Side-chain swaps in a minibinder against a restriction endonuclease

The target is a restriction endonuclease from the DPANN group, or possibly one domain of it.

Target sequence: MMTPEKIRGNQFEIWLEEFLKLQGYKNVLRDVEYHKDKNTFRQADISYNYIVSKNHLKLMIVEAKYSSNGYISYKLRAGEKEKSGQVIRRIDNLVDEVWERQNFIGADQSILVTNKKFENKVRTEAFKKGVKVLEGDDLQLLFKKFGYLGTIDESISKIDLRKHNLYKNVIYLDK

Starting binder: MKRKRRLTDDDYKFLELLLELDGIEPEDEDIKEKLLRAISGFPDIKDSLDVDMFVRRIRRKYR

Every structure and outcome described here was computed, and none was measured in a laboratory.

The first trial swapped the binder's Lys13 to Val, Leu17 to Tyr and Glu20 to Gln, after which predicted binding was far weaker. In the binder's first helix, Lys13 had formed a salt bridge with target Asp138, Leu17 had rested on target Asp138, Leu141 and Leu142, and Glu20 had leaned on target Lys132. The variant had no reliable placement, and no single swap could be blamed. The starting design remained the parent sequence, the best so far and the basis for the next trial.

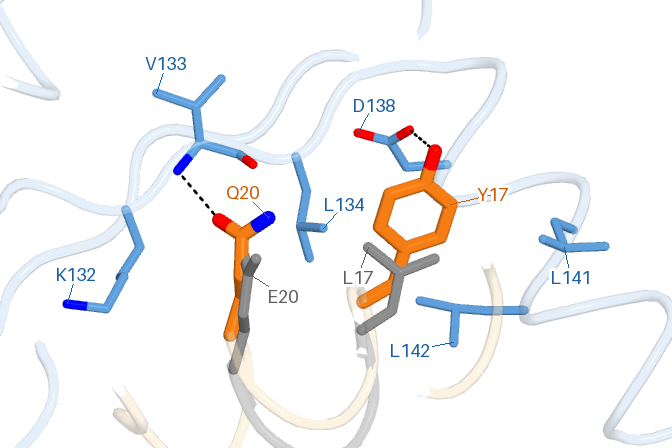
Leu17 to Tyr and Glu20 to Gln near target Lys132, Asp138 and Leu142, with old side chains gray, new ones orange and target residues blue. Each close-up shows one of several predicted models, with close polar atoms joined by dashes; some don't hold up in repeat predictions, and the text doesn't count them.

With Leu21 swapped to Arg, one would expect far weaker binding than from the parent sequence. Leu21, also in the first helix, had packed against target Tyr25 and Leu134, with a backbone hydrogen bond to target Tyr48. The variant could not be docked convincingly, probably because this largely nonpolar site poorly accommodates a charge.

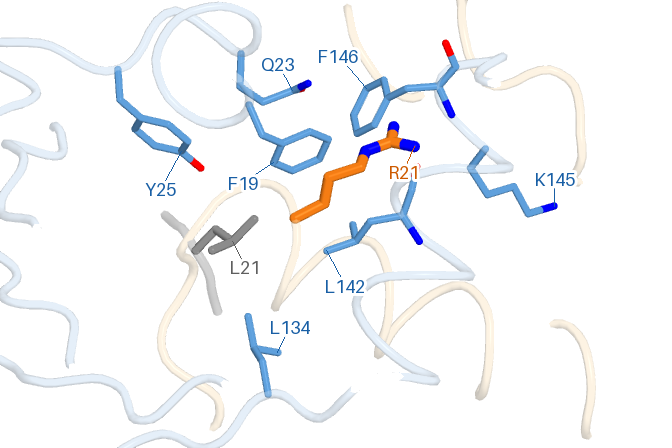
Leu21 to Arg, overlaid on the earlier pose, near target Tyr25, Leu134 and Leu142.

Once Asp11 was swapped to Gly, Lys13 to Glu and Ile24 to Asn, the modelled binder held on far more loosely. Asp11 and Lys13 had formed salt bridges with target Lys145 and Asp138, respectively, while Ile24, in a loop, only grazed target Lys132. No dependable complex emerged. Losing those charge pairs may have contributed, as may glycine's tendency to destabilize helices.

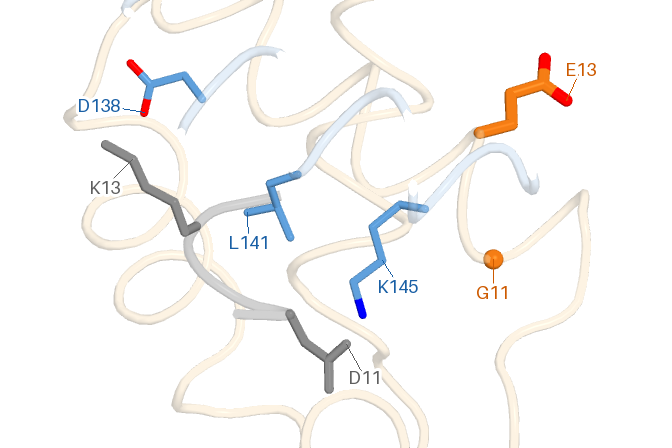
Lys13 to Glu and Asp11 to Gly, overlaid on the earlier pose, near target Asp138, Leu141 and Lys145.

The next trial swapped Leu17 to His alone, and predicted binding was greatly diminished. The pose became uncertain, suggesting that a polar ring was a poor substitute for leucine against target Leu141 and Leu142.

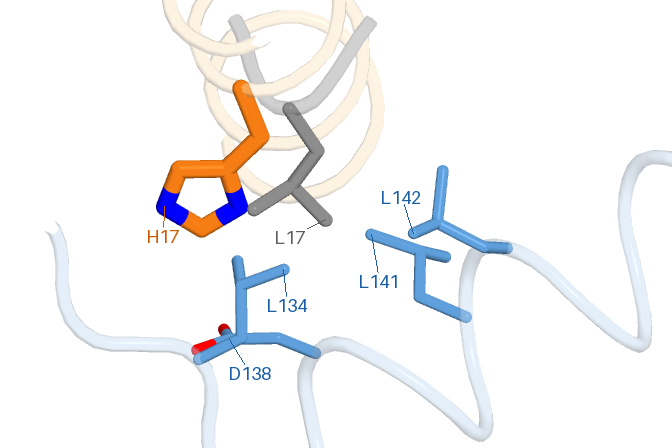
Leu17 to His near target Leu134, Asp138, Leu141 and Leu142.

Following the swap of Leu21 to Met, the binder was predicted to bind about as strongly as before. Methionine kept the packing against target Tyr25 and Leu134 and the backbone bond to target Tyr48. Its flexible, nonpolar chain apparently fitted without offering an advantage, so the parent sequence kept leucine.

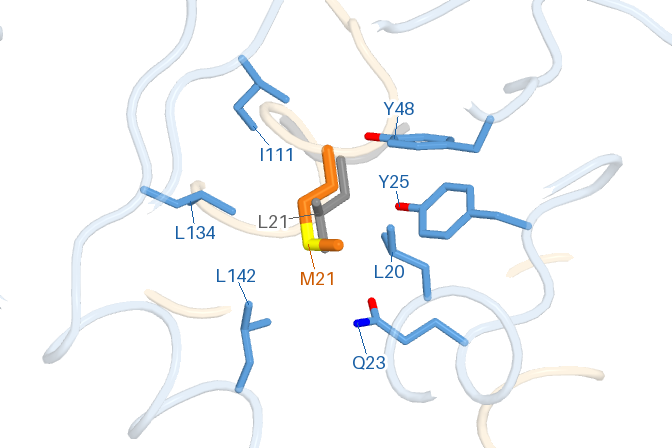
Leu21 to Met near target Tyr25, Tyr48 and Leu134.

The Leu21 to Ile variant would be expected to bind more weakly than the parent sequence. Isoleucine retained leucine's contacts and also reached target Leu142, so the contacts did not explain the decline. Branching close to the backbone may have suited this helical position less well.

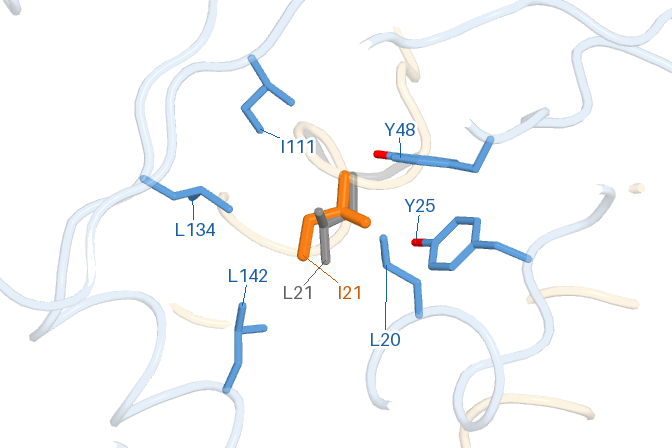
Leu21 to Ile near target Tyr25, Leu134 and Leu142.

With Asp22 swapped to Leu, the binder's predicted hold was far looser. Asp22, at the end of the first helix, had hydrogen-bonded to target Tyr25. Leucine's side chain cannot make such a bond, which may be why the variant found no credible pose.

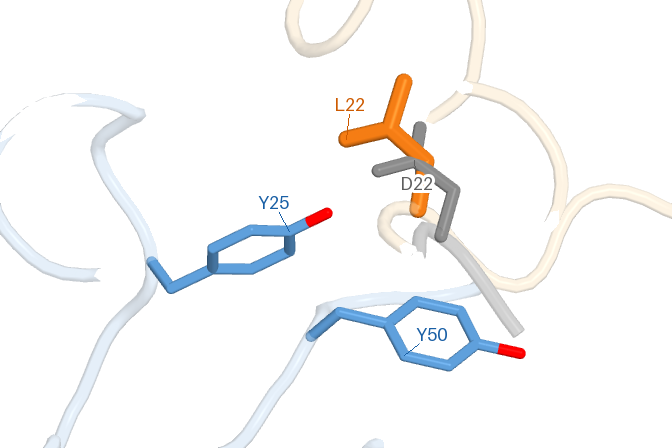
Asp22 to Leu near target Tyr25 and Tyr50.

Swapping Leu18 to Ala diminished predicted binding. This first-helix leucine had only brushed target Tyr25 and Phe146, and alanine kept just the light touch on Tyr25. The larger side chain may have filled space at the edge of the interface or supported the binder's own fold.

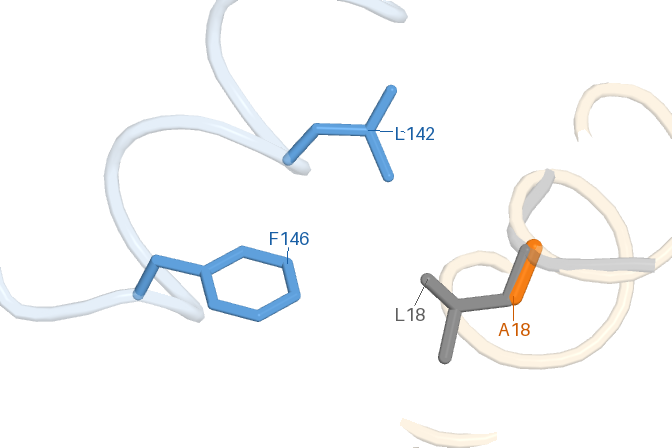
Leu18 to Ala near target Leu142 and Phe146.

Following swaps of Leu17 to Asn, Leu18 to Tyr and Arg59 to Met, computed binding was far weaker. The variant had no trustworthy pose. It put a polar group where Leu17 had met the target's leucines, enlarged position 18, and removed the side chain in the fourth helix that had hydrogen-bonded to target Tyr25. These effects could not be separated.

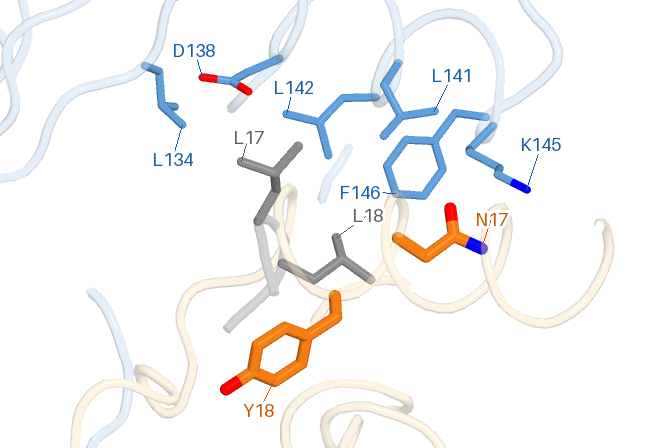
Leu17 to Asn and Leu18 to Tyr, overlaid on the earlier pose, near target Leu141, Leu142 and Phe146.

For the swap of Leu36 to Arg, one would expect far tighter binding than from the parent sequence. Neither side chain made steady contact with the target from this position in the second helix, so the contacts offered no explanation. An indirect effect on the binder's fold or orientation was possible. This variant became the parent sequence.

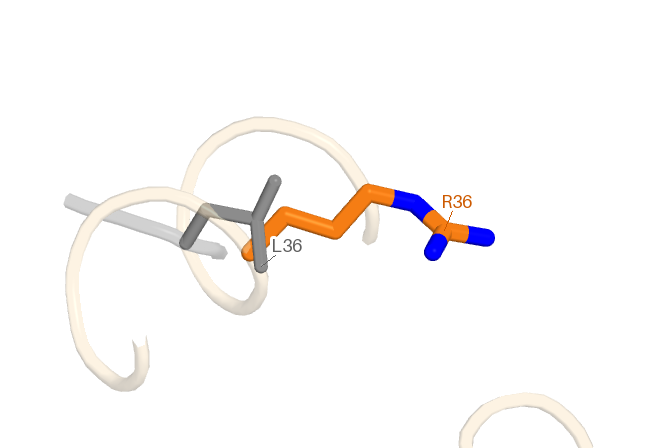
Leu36 to Arg, with the old binder overlaid on the new pose and no target residue near enough to show.

Once Lys13 was swapped to Arg, Glu20 to Ile and Met53 to Glu, the modelled binder bound more tightly. Arg13 kept the salt bridge to target Asp138 and the packing on target Leu141. Where Glu20 had packed only against target Lys132, Ile20 also reached target Ile111 and Leu134, while position 53, in the fourth helix, still had no steady target contact. The binder's Glu25 gained a salt bridge with target Lys132, and its Leu21 lost contact with target Leu134. The added nonpolar packing was a plausible contributor, though no swap was isolated. All three were carried into the new parent sequence.

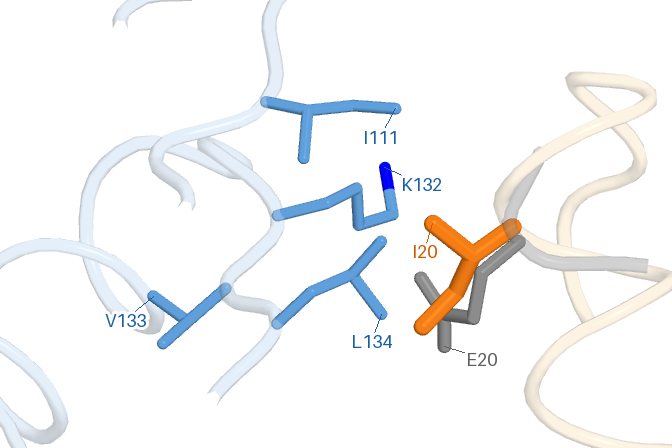
Glu20 to Ile near target Ile111, Lys132 and Leu134.

The swap of Asp22 to Asn left predicted binding roughly preserved. Asparagine kept the hydrogen bond to target Tyr25 and also packed against it, while the binder's Arg13 came near the like-charged target Arg123. Together with the earlier leucine result, this suggested that hydrogen bonding mattered more here than charge. The parent sequence kept Asp22.

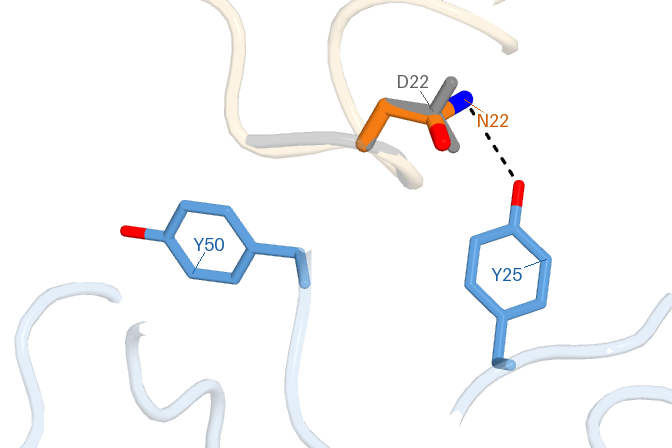
Asp22 to Asn near target Tyr25 and Tyr50.

Following swaps of Asp11 to Leu, Ile20 to Thr and Leu21 to Gln, the binder was predicted to bind far more weakly. Its position on the target became uncertain. It had given up the charge that paired with target Lys145 and placed polar groups at neighboring nonpolar sites, and any of these changes could have hurt.

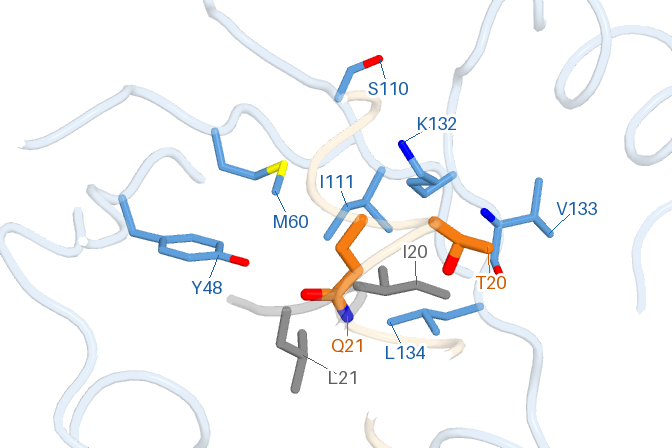
Leu21 to Gln and Ile20 to Thr, overlaid on the earlier pose, near target Tyr48, Ile111 and Leu134.

A variant swapping Arg13 to Asn, Phe14 to Met and Leu17 to His would be expected to bind more weakly than the parent sequence. Asn13 lost the salt bridge to target Asp138. Phe14, in the first helix, had covered target Leu141, Leu142, Lys145 and Phe146, but methionine no longer reached Phe146. His17 traded target Leu141 for Leu134 and hydrogen-bonded to target Asp138, and the binder's Leu21 regained target Leu134. These gains apparently did not offset the losses.

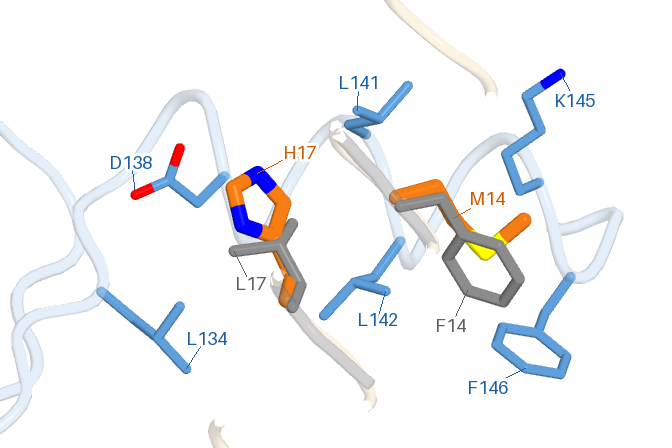
Leu17 to His and Phe14 to Met near target Asp138, Leu141, Leu142 and Phe146.

With Leu17 swapped to Met, Ile20 to Phe and Phe42 to Tyr, the predicted grip was looser. Met17 added contact with target Leu134, and Tyr42, in a loop, still packed against target Phe146. Phe20, however, lost target Ile111 and Leu134, perhaps because its ring fitted poorly. Elsewhere in the binder, Tyr62 reached target Phe127, but Leu18 left target Phe146 and Glu25 lost its salt bridge.

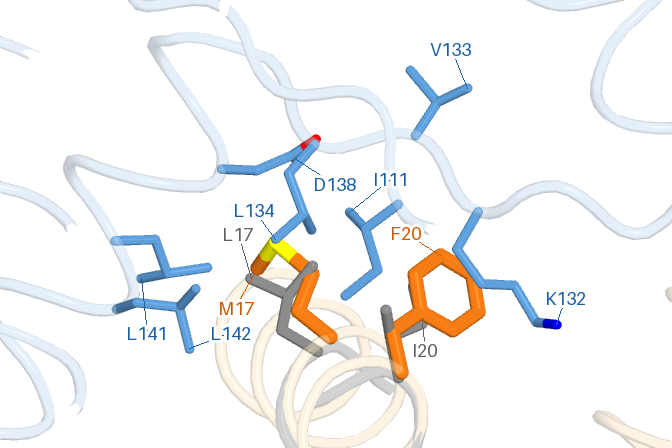
Ile20 to Phe and Leu17 to Met near target Ile111, Lys132, Leu134 and Leu142.

Swapping Leu21 to Phe diminished computed binding. The ring kept leucine's contacts and added target Leu20, Ile111 and Leu134. The binder's Tyr62 met target Phe127, but its Leu17 shifted from target Leu141 to Leu134 and its Leu18 lost target Phe146. The extra bulk may have unseated the helix, a reminder that touching more of the target need not mean a better fit.

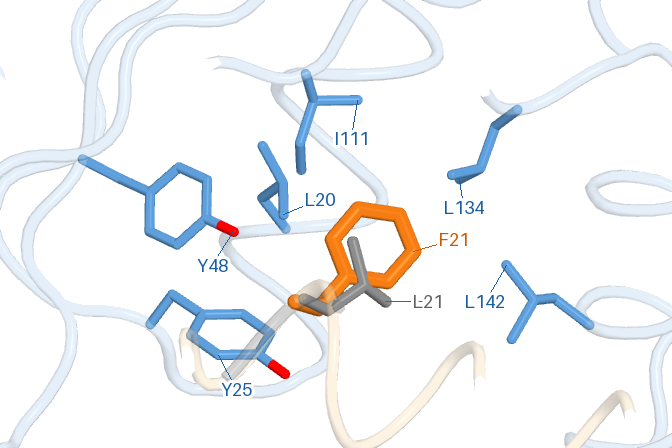
Leu21 to Phe near target Leu20, Tyr25, Ile111 and Leu134.

Following swaps of Asp10 to Leu, Leu17 to Glu and Ile20 to Phe, predicted binding was far weaker. Leu10, in the first helix, touched target Leu141 as aspartate had. Glu17 traded target Leu141 for Leu134 and brought a negative charge close to target Asp138, a likely source of repulsion. Phe20 lost target Ile111, and the binder's Phe14 lost target Phe146, although its Tyr62 reached target Phe127.

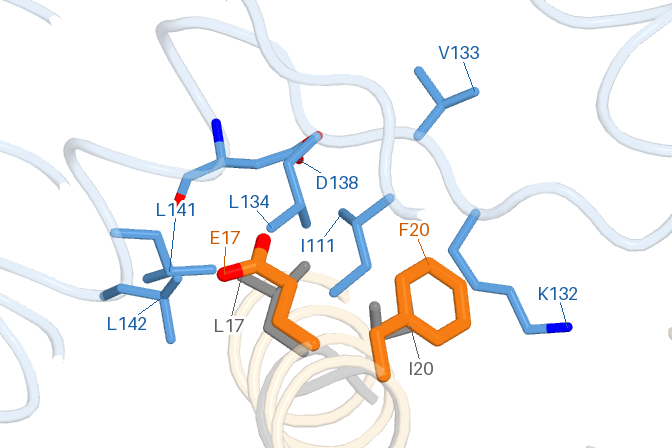
Ile20 to Phe and Leu17 to Glu near target Ile111, Leu134, Asp138 and Leu142.

With Glu25 swapped to Arg, Lys34 to Asn and Arg63 to Lys, one would expect binding about as tight as the parent sequence's. Arg25, in a loop, stayed against target Gln109 but lost the salt bridge to target Lys132, suggesting that this bridge was dispensable. Asn34, in the second helix, kept the contact with target Val52, and the terminal Lys63 still only skimmed target Phe127. The binder's Tyr62 gained target Phe127 while its Leu18 lost target Phe146. The swaps were not kept.

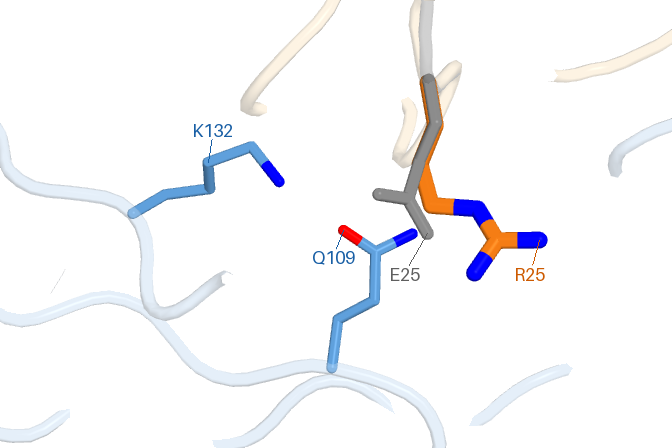
Glu25 to Arg near target Gln109 and Lys132.

Once Arg13 was swapped to Phe, Ile20 to Gln and Leu21 to Phe, the binder's modelled hold was far looser. No reliable pose remained. Phe21 had already fared worse alone, and removing the charge opposite target Asp138 and the nonpolar side chain against target Ile111 may have compounded the loss.

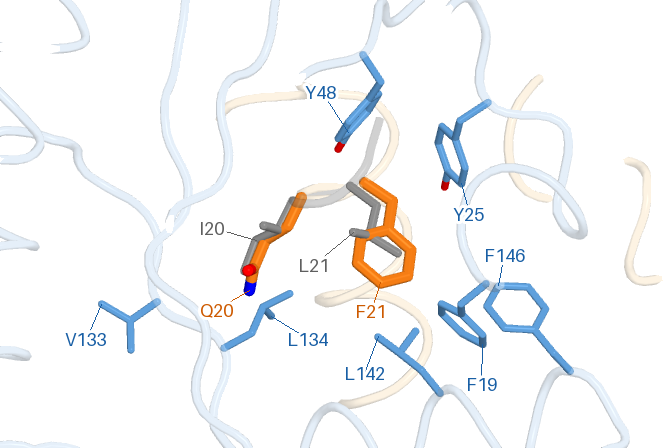
Leu21 to Phe and Ile20 to Gln, overlaid on the earlier pose, near target Tyr25, Tyr48 and Leu134.

The best design overall carried Leu36 to Arg together with Lys13 to Arg, Glu20 to Ile and Met53 to Glu. It had a confidently modelled interface and was predicted to bind far more strongly than the starting design.

Final binder: MKRKRRLTDDDYRFLELLLILDGIEPEDEDIKEKLRRAISGFPDIKDSLDVDEFVRRIRRKYR

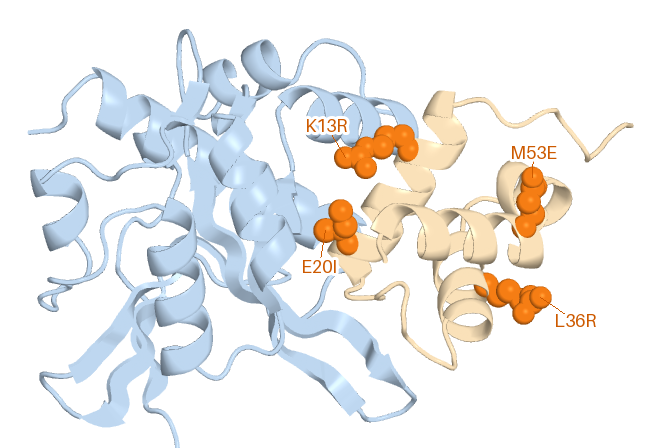
The final complex, with the target pale blue, the binder pale orange and side chains that differ from the start as orange spheres.

For this target, the predictions favor a binder whose first helix presents a closely fitted nonpolar face. In the best design, Phe14, Leu17 and Leu18 together covered target Leu141, Leu142 and Phe146, and Ile20 lay against target Ile111 and Leu134. Position 21 did best with leucine or methionine beside target Tyr25. Around that face, the predictions favor a hydrogen-bonding aspartate or asparagine at 22 and, on evidence from combined swaps only, a negative charge at 11 opposite target Lys145 and a positive one at 13 opposite target Asp138. They also favor arginine at 36, for reasons the contacts did not reveal.

The predictions weigh against polar or charged side chains at binder positions 17 and 21, isoleucine or phenylalanine at 21, alanine at 18 and leucine at 22. Less certainly, they also discourage a bulky ring or a polar side chain at 20.